# Minibinder edits against the carbamoyl phosphate synthase small chain

The target was the type-1 glutamine amidotransferase domain of the carbamoyl phosphate synthase small chain from Caldanaerobacter subterraneus subsp. tengcongensis.

Target sequence: KLAFIDLGTKKGILKMLNSVGFDIYVFPYNASYDDVMQINPDAIFLSNGPGDPKDAVDAIELTKHFIGMKPVLGICLGHQIIALALGCNTVKMKFGHRGANQPVKDLLTNKDYITSQNHGYAVEEESIDKDKITVTHINLNDGTVEGIMHKFLPVFSVQYHPEACPGPRDSTDIFDKFMDIVMVYKRR

Starting binder: RRRRLPYMVVRFDDDTNEVTIDIRQEGRELSRTTFPDDDDDDAEFDYVREHLSERNRRLLRANEDDRR

Co-folded model of the target and the binder:
Amino acid sequence: KLAFIDLGTKKGILKMLNSVGFDIYVFPYNASYDDVMQINPDAIFLSNGPGDPKDAVDAIELTKHFIGMKPVLGICLGHQIIALALGCNTVKMKFGHRGANQPVKDLLTNKDYITSQNHGYAVEEESIDKDKITVTHINLNDGTVEGIMHKFLPVFSVQYHPEACPGPRDSTDIFDKFMDIVMVYKRR
Amino acid sequence: RRRRLPYMVVRFDDDTNEVTIDIRQEGRELSRTTFPDDDDDDAEFDYVREHLSERNRRLLRANEDDRR
Repeated sequence: KLAFIDLGTKKGILKMLNSVGFDIYVFPYNASYDDVMQINPDAIFLSNGPGDPKDAVDAIELTKHFIGMKPVLGICLGHQIIALALGCNTVKMKFGHRGANQPVKDLLTNKDYITSQNHGYAVEEESIDKDKITVTHINLNDGTVEGIMHKFLPVFSVQYHPEACPGPRDSTDIFDKFMDIVMVYKRR
Repeated sequence: RRRRLPYMVVRFDDDTNEVTIDIRQEGRELSRTTFPDDDDDDAEFDYVREHLSERNRRLLRANEDDRR
């Protein structure tokens, strides 16, 4: 069971999560911990959406409750909310990243991707506690953080839209990894 | 006693190429909507989501009044 926190999702993300094996339960952005626990979820997902991540106070607090309790993944706005819940900061970008030609490097595999992005806020690298959080992805044009992972908890996120990346392998890597982690964590 | 917020159960059927959305509250099905799964068209999905969002806003106001 996947608790999907809807911050303004498109149907395509839900279809992708379903295709990797999740049973999808969609909650509004302002759902409480107890609302989500109605379904006893195996994992938490935070969707894309518009706006300043700092305005998503309910989603930040909800994420804090689940960190350390369940596996957590987020994309785009969800990535920024997860970062805030982990104690990082976000900043407004002067121009943002907008287009289907944004180069990103995965620092763990040393592979490059051309990604689709549409955002005006970014996680501030200087706010990241490197003892607990690994930067996993960067934008090759300007060094902006494009992904993070907690070193000890099953919590990770990416800024770009992996569902819209060119190439079949690139478009499913993070979702397949999330499903694998959830299956390991569920057996505990 | 507070009522929990309703949620959507979303299912994709590759055999029929359809999407089914069940709106549920505390395990009880409130409604079910089935529509064609058009990869480029979110209009029906957005309609169901907006209907749920309006219902949720009303419920949240009622819960806040009970707190205060």

All structures and binding effects were computed rather than measured, and may be mistaken.

## L5→A + Y7→H + F12→I

With L5→A + Y7→H + F12→I, the binder was predicted to bind worse than the starting design, which remained the template for further edits. Originally, binder L5 lay against target D35, while on the binder's first strand Y7 covered target Y25, F27, Q38 and I39, and F12 met target L14, K15 and N18. Shrinking all three probably cost buried surface, but the candidate could not be placed reliably on the target.

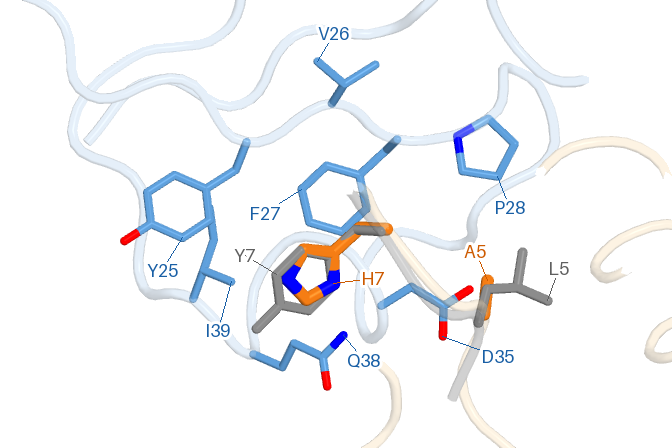
Y7→H and L5→A (old side chains gray, new orange), with target Y25, F27, D35 and Q38 among the residues in blue. Here and below, any dashes link polar atoms that lie close in one sampled model; a bond that most other predictions lack is treated as absent in the text.

## T33→F + D39→P + D65→E

The T33→F + D39→P + D65→E variant outperformed the template in the predictions and replaced it. Binder loop position 39 gave up a salt bridge to target K15 and only grazed K11, while positions 33 and 65 had no lasting contacts. Binder V10 and F35 gained packing against target I24 and K11, respectively. Proline may have stiffened the loop usefully, but no edit was tested alone.

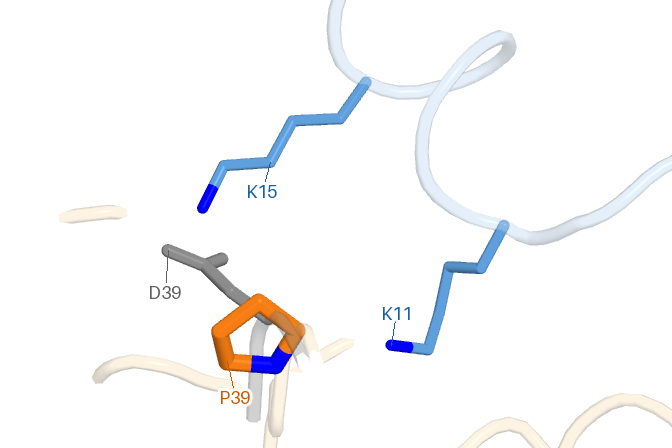
D39→P beside target K11 and K15.

## R2→K + R4→Q + M8→F

Where R2→K + R4→Q + M8→F was made, predicted affinity slipped. Binder position 2 still had no stable partner, and position 4 traded packing against target D34 for a hydrogen bond to its backbone, removing a positive charge near an acidic helix. Binder F8 kept its contacts with target V26, but the packing recently gained by binder V10 and F35 disappeared.

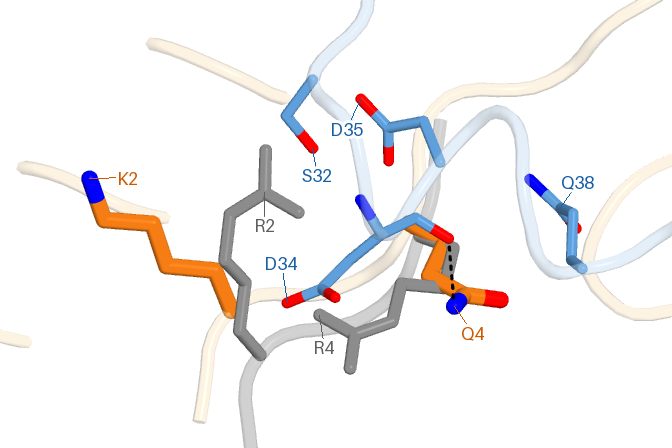
R4→Q and R2→K near target D34, D35 and Q38.

## M8→L

After M8→L, the complex was expected to form about as readily, so the template stayed. Like methionine, leucine rested against target V26 and kept the backbone hydrogen bond pairing the two strands. Either aliphatic side chain seemed to suit the site.

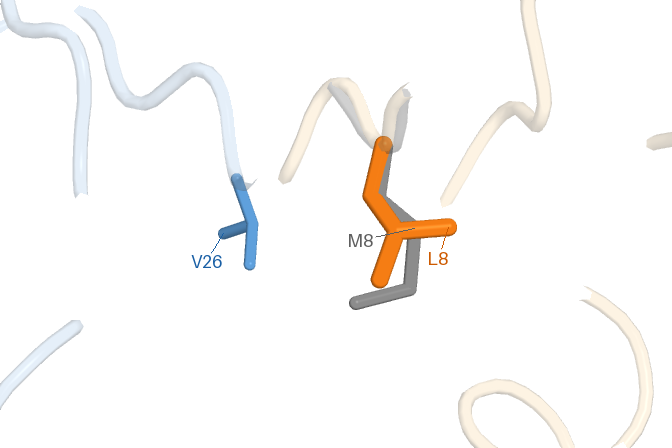
M8→L beside target V26.

## E26→D + F45→Y + N56→H

E26→D + F45→Y + N56→H was predicted to leave binding about unchanged and was not kept. Binder D26 retained a backbone hydrogen bond to target Q38. On the binder's helix, Y45 stayed against target T9 and L14, reached K11 and added a hydrogen bond to D6, while position 56 exchanged a hydrogen bond to target N30 for packing against P28. Gains and losses may have cancelled.

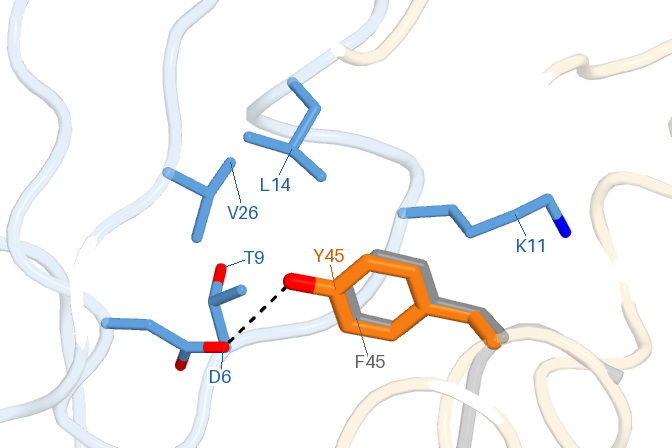
F45→Y among target D6, T9, K11 and L14.

## M8→W

With M8→W, the binder was predicted to bind worse. Tryptophan preserved the contacts with target V26, yet binder V10 and F35 lost their packing against target I24 and K11. The same losses had accompanied F8, suggesting that a bulky ring here shifted how the strand sat.

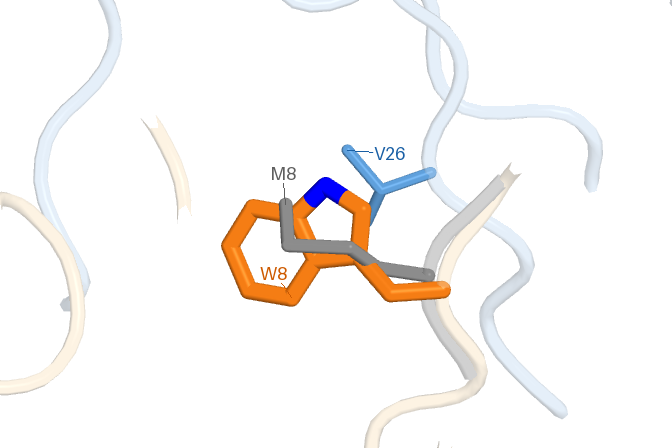
M8→W beside target V26.

## V9→M + F35→E + D42→W

The V9→M + F35→E + D42→W variant was computed to perform worse than the template. Binder M9 still met target Y25, but E35 lost the ring's contact with target K11 and formed no lasting salt bridge in exchange. Binder W42 spread over target K10, K11 and L14 without aspartate's hydrogen bond to the K11 backbone. Either loss could have mattered.

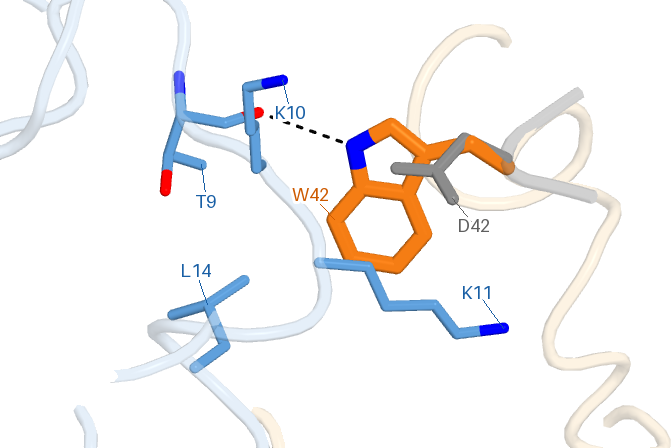
D42→W near target K10, K11 and L14.

## L5→Q + M8→F + D14→E

Modelled affinity fell with L5→Q + M8→F + D14→E. Binder Q5 gained a hydrogen bond to target N30 but lost the backbone bond to Q38, and position 14 lost its faint contact with target K15. Binder F8 stayed against target V26, and an aromatic residue here again coincided with lost packing at binder V10 and F35.

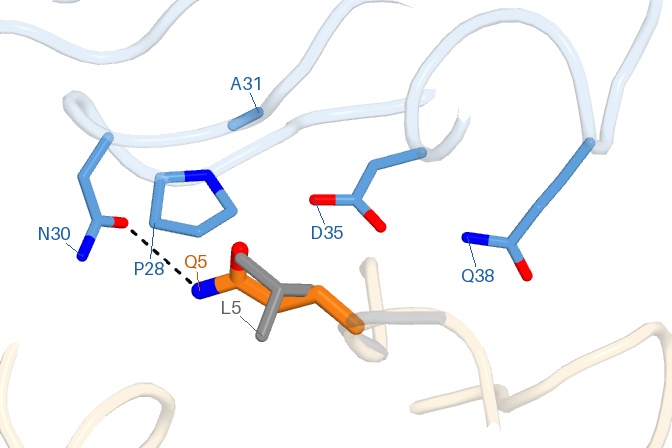
L5→Q among target P28, N30, D35 and Q38.

## R2→Y + Y7→W + V10→I

After R2→Y + Y7→W + V10→I, the complex was expected to form less readily. Binder Y2 only brushed target D35, and W7 covered the same residues as tyrosine had. Binder I10 reached target L14 but lost the strand-pairing hydrogen bond with I24, while binder L5 and E26 lost their backbone bonds to target Q38. The added bulk may have disturbed backbone alignment.

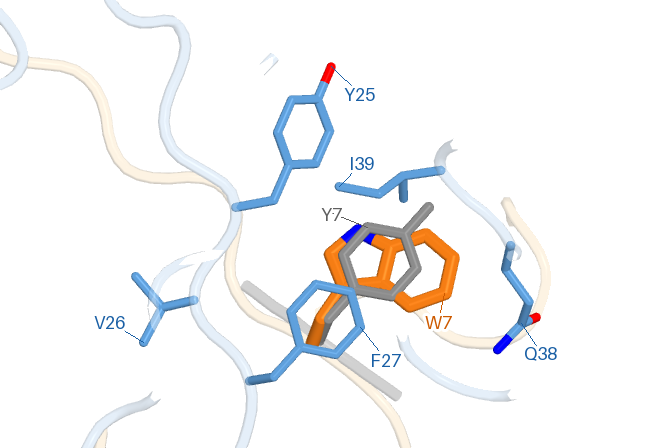
Y7→W against target Y25, F27, Q38 and I39.

## P6→A

P6→A was predicted to strengthen binding, and this candidate became the template. Both residues, in the loop before the binder's first strand, made only glancing contact with target P28, so the contacts did not explain the gain. Releasing proline's backbone constraint might have helped the strand settle.

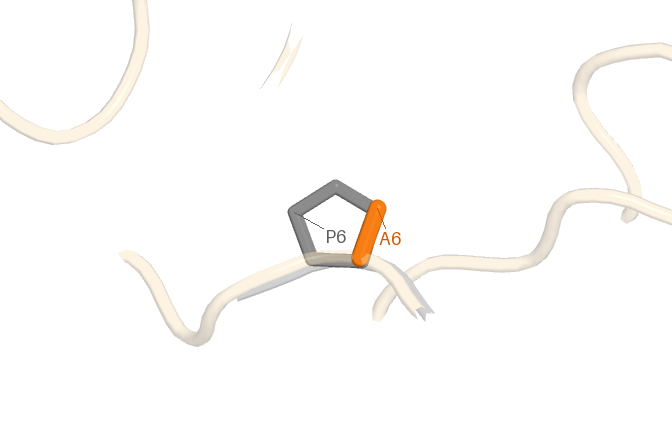
P6→A, with no target residue near enough to draw.

## M8→L on the A6 template

With M8→L on the new template, the binder was predicted to bind about equally well, and the edit was not kept. Leucine again reproduced methionine's packing and backbone hydrogen bond with target V26.

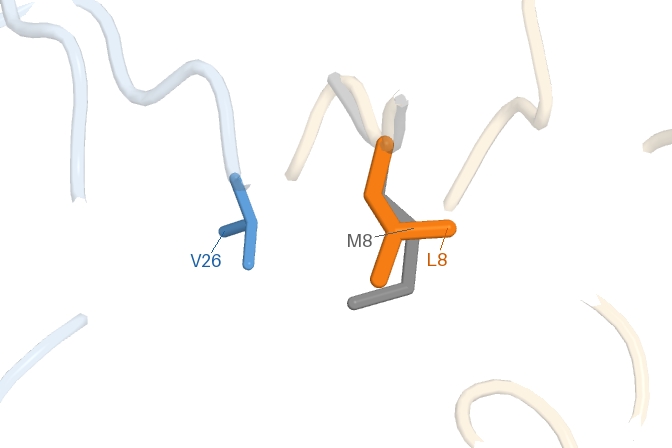
M8→L next to target V26.

## R4→L + M8→L + D13→N

The R4→L + M8→L + D13→N variant performed on par with the template in the predictions and was set aside. Binder L4 lay against target D34 and Q38 as arginine had, suggesting that a charge was not essential there. Binder L8 still met target V26, N13 had no stable partner, and neighbouring D14 gained a salt bridge to target K15 without evident net benefit.

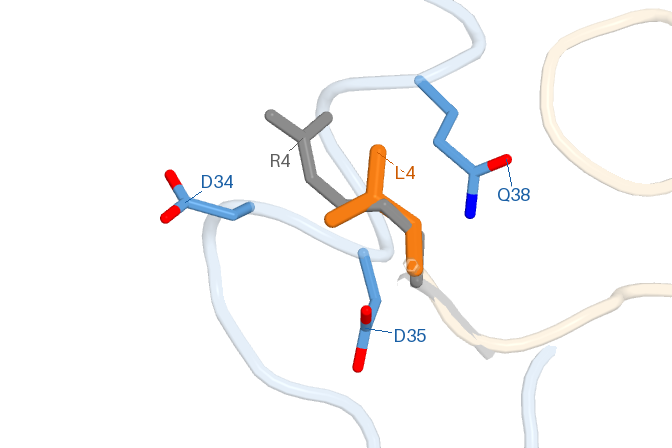
R4→L near target D34, D35 and Q38.

## R49→F

Where R49→F was made, predicted affinity dropped sharply. From the binder's helix, arginine had formed a salt bridge with target D6 and a hydrogen bond to the T9 backbone. Phenylalanine touched target D6, T9, L14 and V26 but could supply neither bond, probably leaving polar groups covered and unpaired. Binder D42 also lost its hold on target K10 and K11.

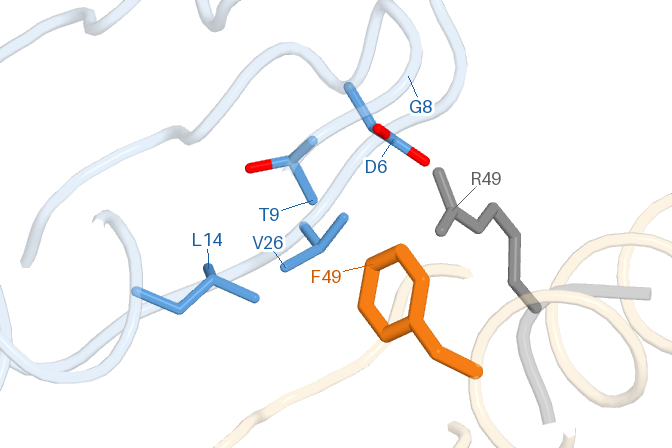
R49→F among target D6, T9, L14 and V26.

## R1→G

After R1→G, the complex was expected to form about as readily, and the template stayed. Neither residue made lasting target contact from the binder's N-terminus, so this arginine appeared dispensable.

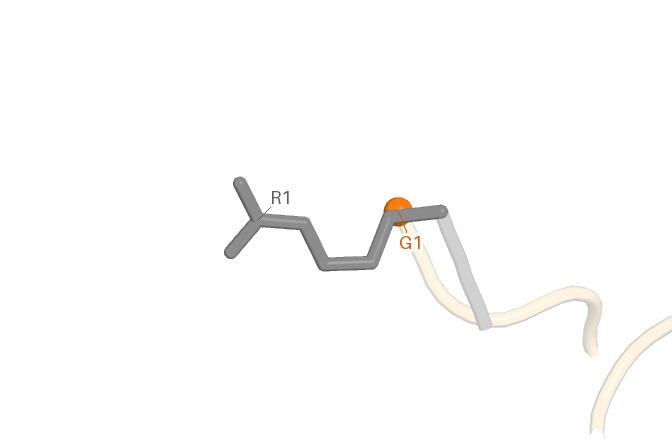
R1→G, with no target residue close enough to show.

## D14→N

D14→N was predicted to leave binding essentially unchanged and was not kept. This binder loop position only grazed target K15 before and after, so its negative charge probably contributed little.

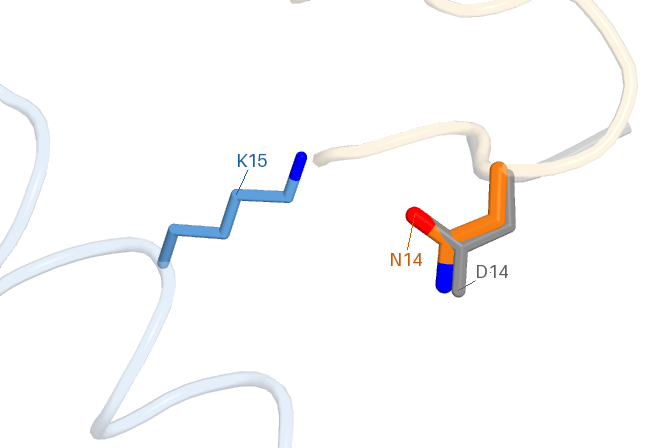
D14→N near target K15.

## R1→G + M8→L + L60→E

With R1→G + M8→L + L60→E, the binder was predicted to bind better, and all three edits were kept. Binder G1 remained unengaged and L8 preserved the contacts with target V26. On the binder's helix, E60 turned a marginal contact with target N30 into a hydrogen bond, plausibly carboxylate to amide. The other two edits had each been neutral on this template, making L60→E the likeliest cause, although it was never tested alone.

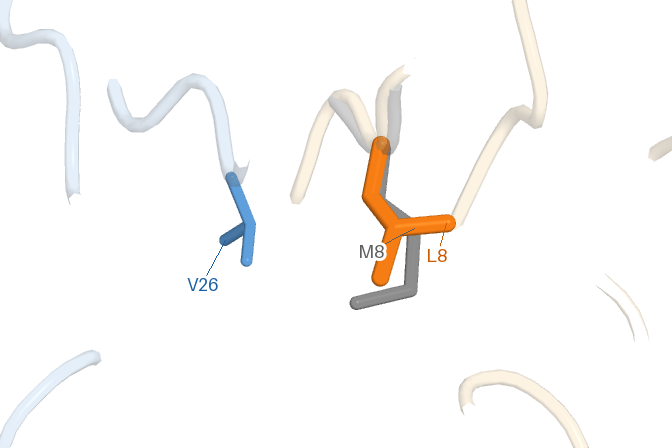
M8→L alongside target V26.

## R1→G + P6→A + M8→L + T33→F + D39→P + L60→E + D65→E

The best design overall carried these seven edits and was predicted to bind far better than the starting binder.

Final binder: GRRRLAYLVVRFDDDTNEVTIDIRQEGRELSRFTFPDDPDDDAEFDYVREHLSERNRRLERANEEDRR

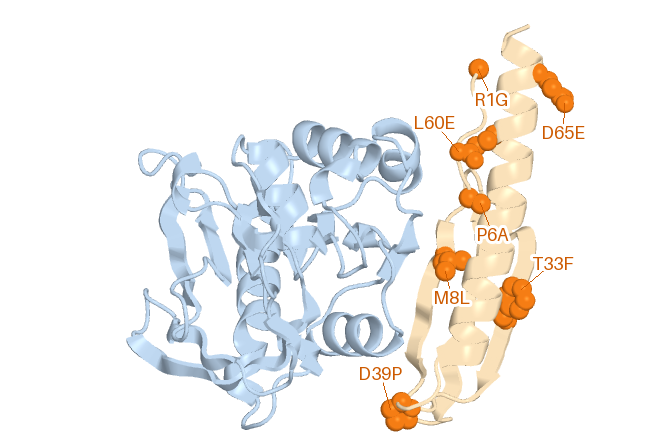
The final complex, with the target pale blue, the binder pale orange and side chains changed from the start as orange spheres.

## What the predictions favored

The predictions favored a binder strand whose positions 8 and 10 paired with the backbone of target V26 and I24. Position 8 suited methionine or leucine, and the best design retained V9 and V10. Flanking aromatics covered hydrophobic surface, with binder Y7 on target Y25 and F27, and binder F12 and F45 around target L14.

The clearest polar preference was for binder R49 facing target D6 and the T9 backbone. The best design also kept binder F35, D37 and D42 around target K11, held R4 and L5 against the target's D34 to Q38 stretch, and offered target N30 a hydrogen-bond acceptor at binder position 60. Alanine was preferred to proline at binder position 6.

The binder edits to avoid were phenylalanine at 49 and tryptophan, probably also phenylalanine, at 8. Combined edits argued, less conclusively, against shrinking binder L5, Y7 and F12 together or adding bulk at the cost of hydrogen bonds to the target's backbone.